# Editing a nanobody against a Janibacter carboxylesterase

The target is pimeloyl-ACP methyl ester carboxylesterase from Janibacter, possibly just one domain of it.

Target sequence: MTDDLTRPVALIGTDPGTPPPGMTTITVSGDDRDQSADSAAVQLAEAAHVVAIGADAPGALSLAARHVEHVVSLVLVDPDVRLDDPVHLTTMDAVTVPTLVIASAPTPDHPVEEAQSIAGGIDNGVFVIIDGSEAPTLVNRPASVIEWASAFMSIAEGLAEARNDLITTVDKS

Starting nanobody: QVQLVESGGGLVQVGGSLRLSCVVSGSISSKNIMGWYRQAPGKRREMVADILSNGRTGYAGSVKGRFTISRDNAKKTSYLQMNNVKPEDTGVYYCRLLAYGIYWGQGTQVTVSS

Co-folded model of the target and the binder:
């Protein structure tokens, strides 16, 4: 990850695997995205940059929307979110933290409309295409994902200087 | 105190080009994100392009290869070069700044005619 970040970076998921260097994993539990978000919030000792991949994206979105004091920024890699469900749209409307969406495009014609729509549905959303790559993007282009995420998180930390709601270790005691 | 003013919109023929500019006034952090969004009548506002203060860029799939975002940090200005425009590019284009909060410009109309 980046050595100049002052906040932890958490990869959250139901089976997140081995994280990239500089991230720690948080294994979430629960039957739906809101329970997964509650599980993640309990485990976050302090506010963090949150990373989620694929099907873990709805839980991370719920975490950012419902537990905003735990989230400095949100990074979604290859997010799998059903945009035809009004609950997902309501959740995205509630996300206020800086949010980066990363997707692969193996060719210029590759459809990325779902990932673009997720980023566009979030007020502070940013969308990045990594050209010549295929999903899973973190597996196939880890350096590119890390470069984008670290640059974004650095900016998000500067933005977070105005926030006084972020959880610290004292608040979780 | 932070204000964003767009310029460069107007009427353009299909296949033509337009260049939009957004000038930021007021004091902003050196680490920020500038972007362009658009809204067609009856649709939600959608992202077009973003550019980080370090120069990294992101694009909506519908504009990739046709539009280019750039910025001049000394002038606090972002640019959207729109090439090979299509009728679906018609809408109001808003610049956005992510720096301590969300700041939006008032919008500039782009109309693509056949």

Numbering is sequential along each chain and follows no antibody scheme. All structures and outcomes here come from computation, not from an assay.

The starting design sits across a strand (G125 to D131) and a helix (E147 to L159) of the target. The binder's I33 and L52 cover hydrophobic residues, including the target's W148 and I155, while its Y37 and R96 hydrogen-bond to backbone around G125. Its R44, R56 and K64 form salt bridges with the target's D93, E147 and D131, respectively. Each trial is compared with the baseline, the best design so far.

1. Judged against the baseline, the N32Y and L52T variant's predicted hold on the target is looser. CDR1's N32 only grazes the target's I155, but CDR2's L52 rests against W148, A151 and I155. The variant has no reliable pose. Threonine may be too small and polar for that patch.

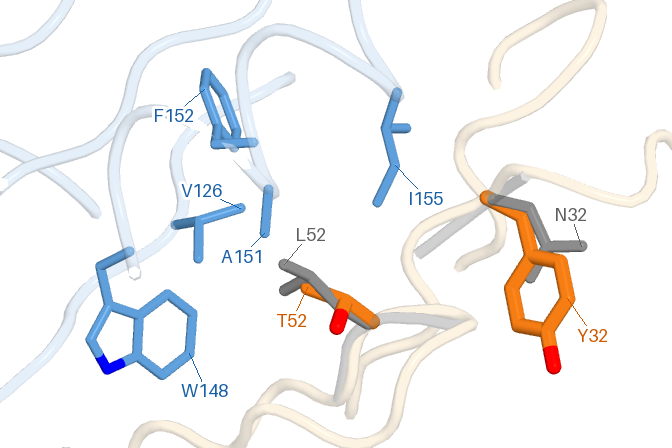
L52T and N32Y on the earlier pose near the target's W148, A151 and I155, with old side chains gray, new ones orange and target residues blue. The close-ups each come from a single predicted structure, whose polar contacts are dashed; the description keeps to bonds found in a majority of the models.

2. For this binder, S53Y with A99K is predicted to hinder binding. In the baseline, S53 in CDR2 and A99 in CDR3 just brush the target's I155 and L159. Larger replacements might crowd the helix, but no dependable pose emerges to show it.

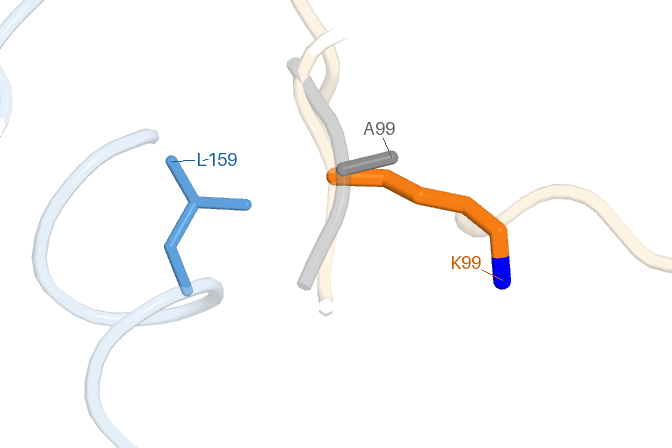
A99K, laid onto the earlier pose, beside the target's L159.

3. If the binder undergoes T57G and Y59N, the complex is expected to form less readily. In CDR2, T57 has only faint contact with the target's W148, and Y59 with F127 and I129. The variant cannot be placed with confidence, and those light contacts do not explain the loss.

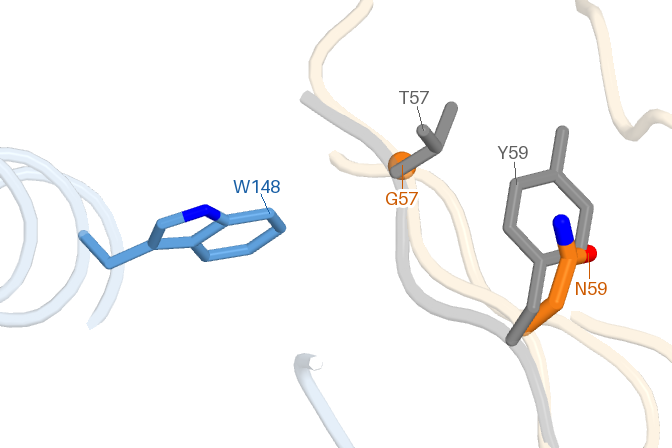
Y59N and T57G on the earlier pose, with the target's W148.

4. Assuming the binder acquires G58R and R96D, the modelled complex is less stable. CDR2's G58 lies near the target's strand and W148, while CDR3's R96 hydrogen-bonds to the backbone of D123 and G125. The new pose is uncertain. Aspartate cannot donate those bonds, and arginine may be too large at 58.

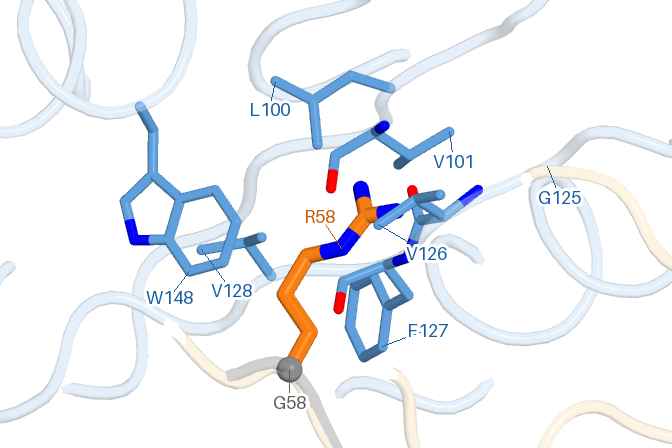
G58R on the earlier pose, near the target's F127, V128 and W148.

5. The affinity prediction for R56N with I102F is an improvement over the baseline. In CDR2, position 56 trades a salt bridge to the target's E147 for a hydrogen bond. In CDR3, I102 lies against the target's D123 and N124, whereas F102 reaches its P98, N124, F152 and L159, plausibly burying more hydrophobic surface. The pose also shifts, bringing the binder's I33 onto W148 and breaking R44's salt bridge, so credit is hard to assign. Both changes are kept.

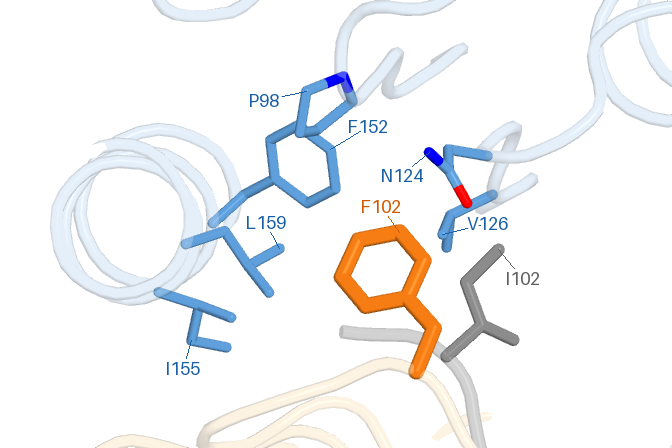
I102F among the target's P98, N124, F152 and L159, with the old binder laid onto the new pose.

6. Edited by Y59H and F102L, the binder is predicted to bind much less strongly. Its Y59 skims the target's I129 and D131, and F102 fills the patch around F152 and L159. No trustworthy pose remains. Losing the ring at 102 could matter, but both variants that replace Y59 also lose their pose.

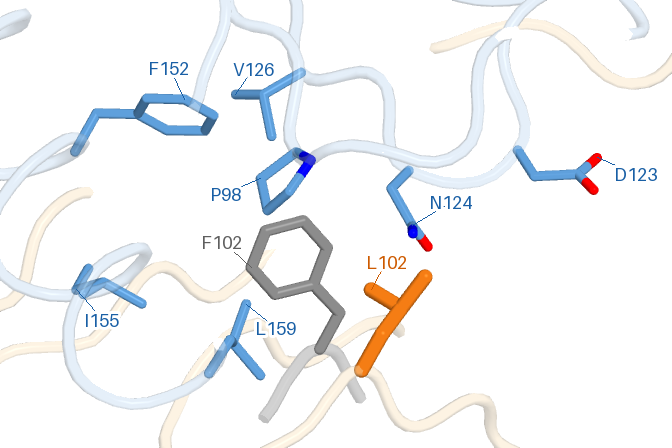
F102L with the target's P98, N124, F152 and L159.

7. Against the baseline, the L52W and L98F variant has a looser computed hold. W52 extends from the target's helix to its L100, V126 and V128, and CDR3's F98 spreads onto I155, A156 and L159. Meanwhile, the binder's I33 leaves W148 and its N54 loses a hydrogen bond to E147. The rings may gain contact at their neighbours' expense.

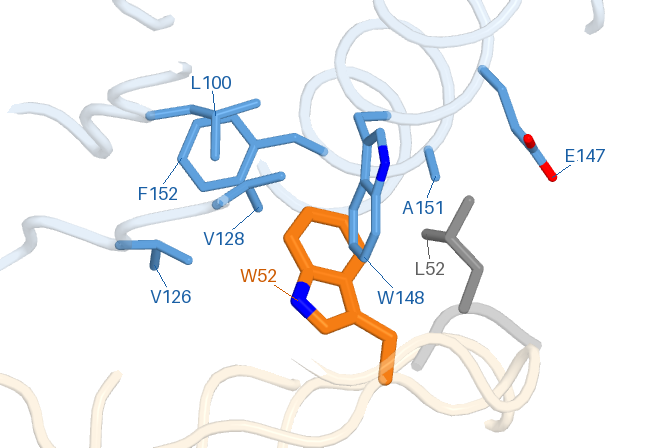
L52W among the target's V126, V128, W148 and F152.

8. For this binder, I33P with D50A is expected to hinder binding severely. Both CDR1's I33 and CDR2's D50 lean on the target's W148, and I33 also meets I155. The variant finds no convincing pose. Shorter side chains could leave W148 exposed, and proline may distort CDR1.

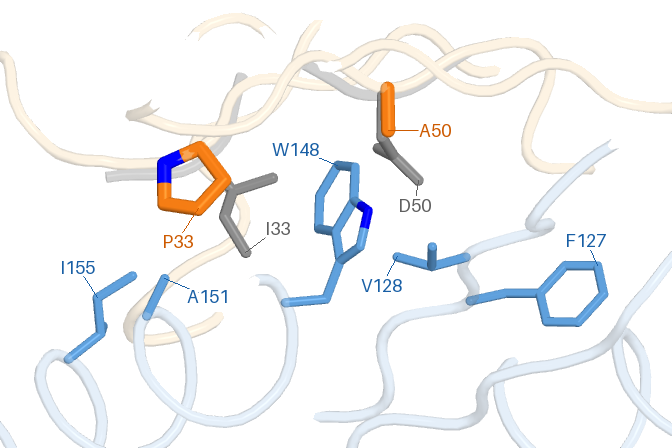
I33P and D50A on the earlier pose, near the target's W148 and I155.

9. With I33S and F102S, the complex is predicted to form far less readily. The binder's I33 covers the target's W148 and I155, and F102 covers F152 and L159. The serine variant has no reliable pose, perhaps because both patches lose their hydrophobic cover at once.

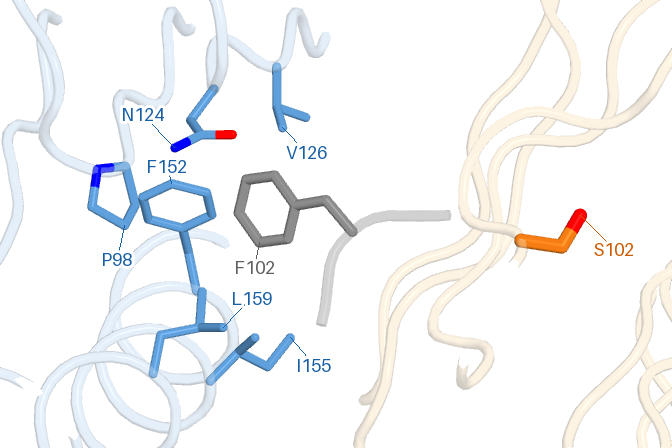
F102S on the earlier pose, facing the target's P98, F152 and L159.

10. Assuming the binder acquires I33L and G58S, the modelled complex is much more stable. L33 touches the target's W148 and I155 more lightly than isoleucine does. S58, unlike glycine, hydrogen-bonds to the backbone of I129 and nestles against W148, and the binder's R44 gains a bond to S117. A small hydroxyl plausibly suits this spot between strand and helix. Both changes carry forward.

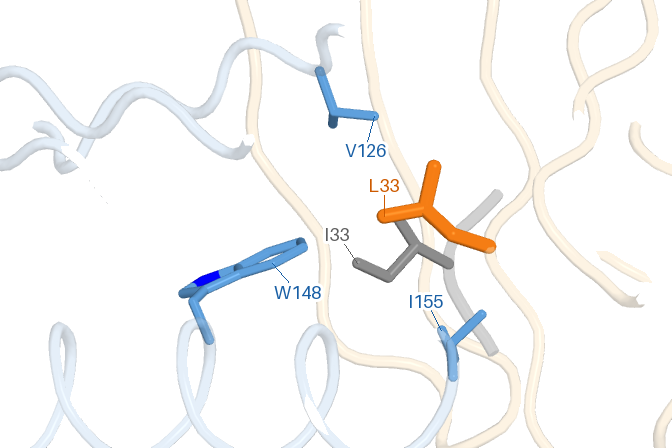
I33L beside the target's V126, W148 and I155.

11. For D50N with L52F, predicted affinity falls far below the baseline. N50 swaps contact with the target's W148 for a hydrogen bond to the backbone of F127, and F52 adds F152 and I155 to leucine's contacts. However, the binder's Y37 loses its own bond to F127, and R44 its bond to S117. The new contacts seem to displace useful ones.

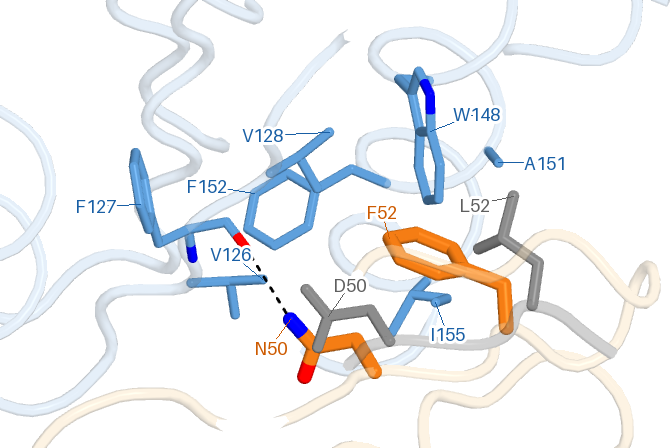
L52F and D50N with the target's F127, W148, F152 and I155.

12. Edited by D50E and Y100F, the binder is expected to bind more strongly. D50 sits against the target's W148, whereas E50 only brushes it and V126 to V128. In CDR3, position 100 grazes L159 with either ring. The framework's M47 gains contact with the target's I129, but R96 loses its bond to D123, so the contacts offer no clear explanation. The pair joins the baseline.

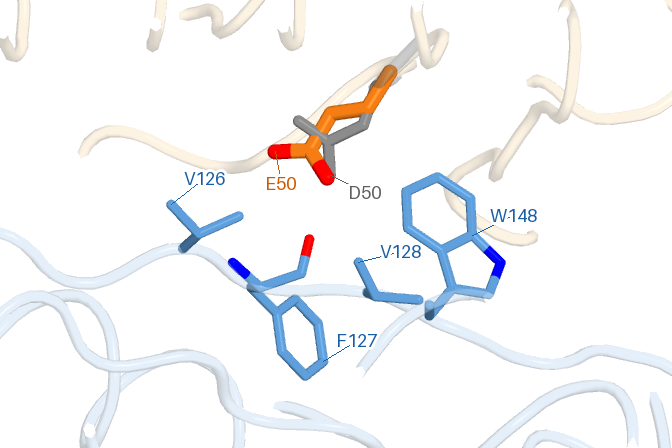
D50E near the target's V126, F127, V128 and W148.

13. Judged against the baseline, the N32D and S58G variant's predicted hold is far looser. Position 32 just skims the target's I155 either way. Returning 58 to glycine removes the hydrogen bond to I129 and most of its contact with W148, which the binder's L33 also stops packing against. This supports a role for serine, though the added charge at 32 may contribute.

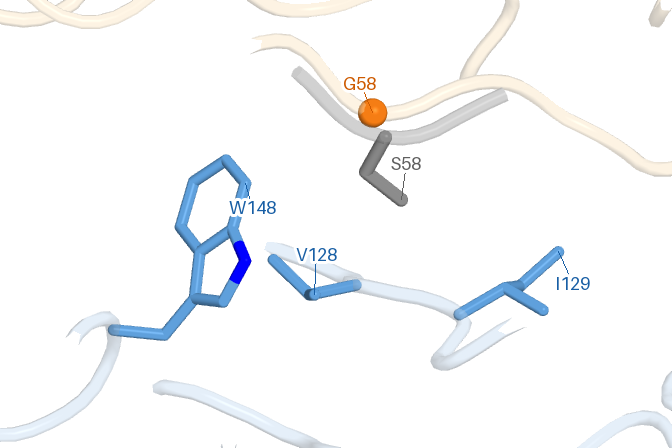
S58G beside the target's V128, I129 and W148.

14. For this binder, N56P with F102N is predicted to help binding. P56 gives up a hydrogen bond to the target's E147 and lies against E147 and W148. N102 exchanges hydrophobic packing for a hydrogen bond to the backbone of D123, while the binder's L98 picks up L159, perhaps covering for the lost ring. Both changes are kept.

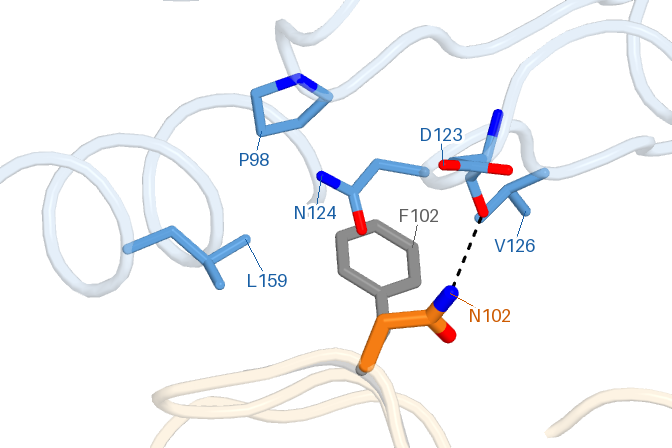
F102N with the target's D123, N124 and L159.

15. If the binder undergoes S58I and R96Q, the complex is expected to form much less readily. I58 presses on the target's V128, I129 and W148 but cannot make serine's hydrogen bond. The shorter Q96 loses arginine's bond to G125. The binder's Y37 and N102 gain backbone bonds, which apparently do not make up for these losses and for thinner packing at L33, P56 and L98.

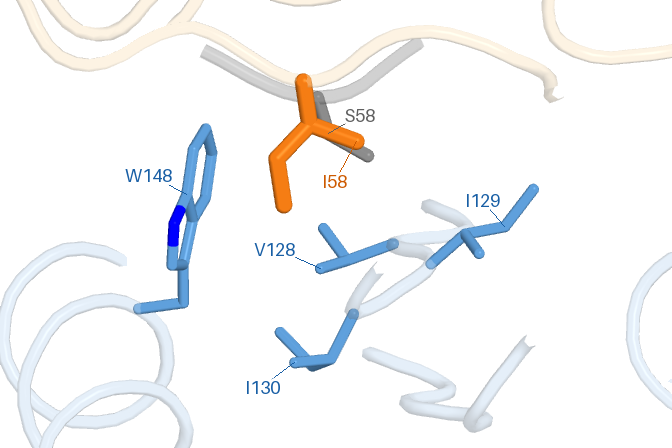
S58I against the target's V128, I129 and W148.

16. Assuming the binder acquires L52Y and A99N, the computed complex is far less stable. Y52 keeps leucine's contacts with the target's W148 and A151 and adds I155, while position 99 stays peripheral, near L159. The binder's L33 loses its packing on W148, echoing trial 7 and suggesting that a ring at 52 can crowd it.

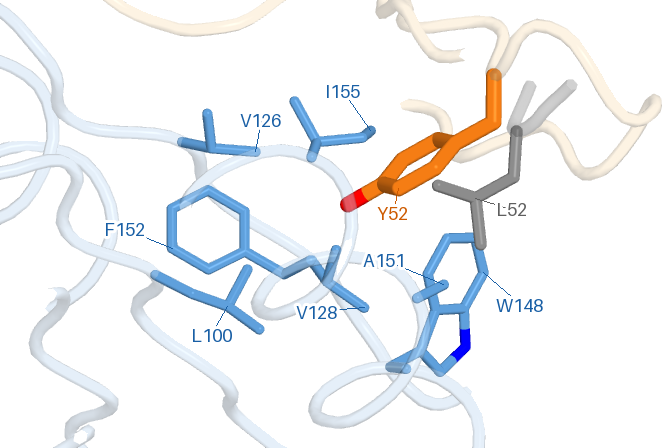
L52Y near the target's W148, A151 and I155.

17. The affinity prediction for L33W with A99T is a steep decline from the baseline. Beyond leucine's V126 and W148, W33 reaches the target's L100, V128, F152 and I155, while T99 hardly meets L159. Elsewhere, the binder's K31 loses a salt bridge to D4 and M47 a backbone bond to Q116. The bulky ring may be pushing the binder out of position.

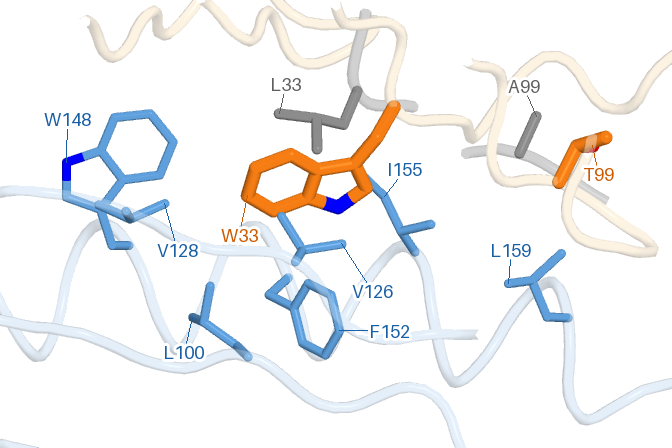
L33W and A99T with the target's V126, W148, F152 and L159.

The best design is the baseline from trial 14, carrying I33L, D50E, R56P, G58S, Y100F and I102N. It has a confidently modelled interface and is predicted to bind far better than the start.

Final sequence: QVQLVESGGGLVQVGGSLRLSCVVSGSISSKNLMGWYRQAPGKRREMVAEILSNGPTSYAGSVKGRFTISRDNAKKTSYLQMNNVKPEDTGVYYCRLLAFGNYWGQGTQVTVSS

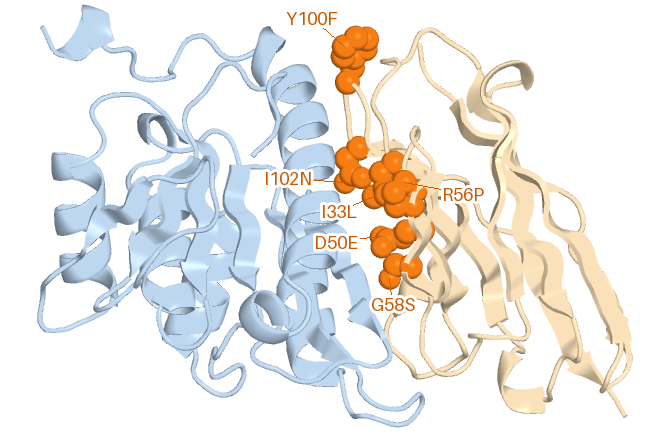
The final complex, with the target pale blue, the binder pale orange and side chains that differ from the start as orange spheres.

What does this target want? Every trial pairs its changes, so lessons about single positions remain inferences. On the helix, the predictions favor moderate nonpolar side chains: the binder's L33, L52 and P56 around the target's W148, and its L98 against F152, I155 and L159.

Along the strand and adjoining loop, they favor hydrogen bonds to the target's backbone: a small serine at 58 for I129, a long arginine at 96 for G125, and asparagine at 102 for D123, although phenylalanine also serves at 102 through packing. The binder's M47 adds hydrophobic contact with F127 and I129, and its K31 and K64 pair with the target's D4 and D131.

The predictions disfavor aromatic rings at 33, 52 and 98, even when they touch more of the target, as well as shrinking 33 or 52 and replacing S58 or R96. They also lean toward keeping an acid at 50 and leaving N32, Y59 and A99 alone, though the contacts do little to explain why.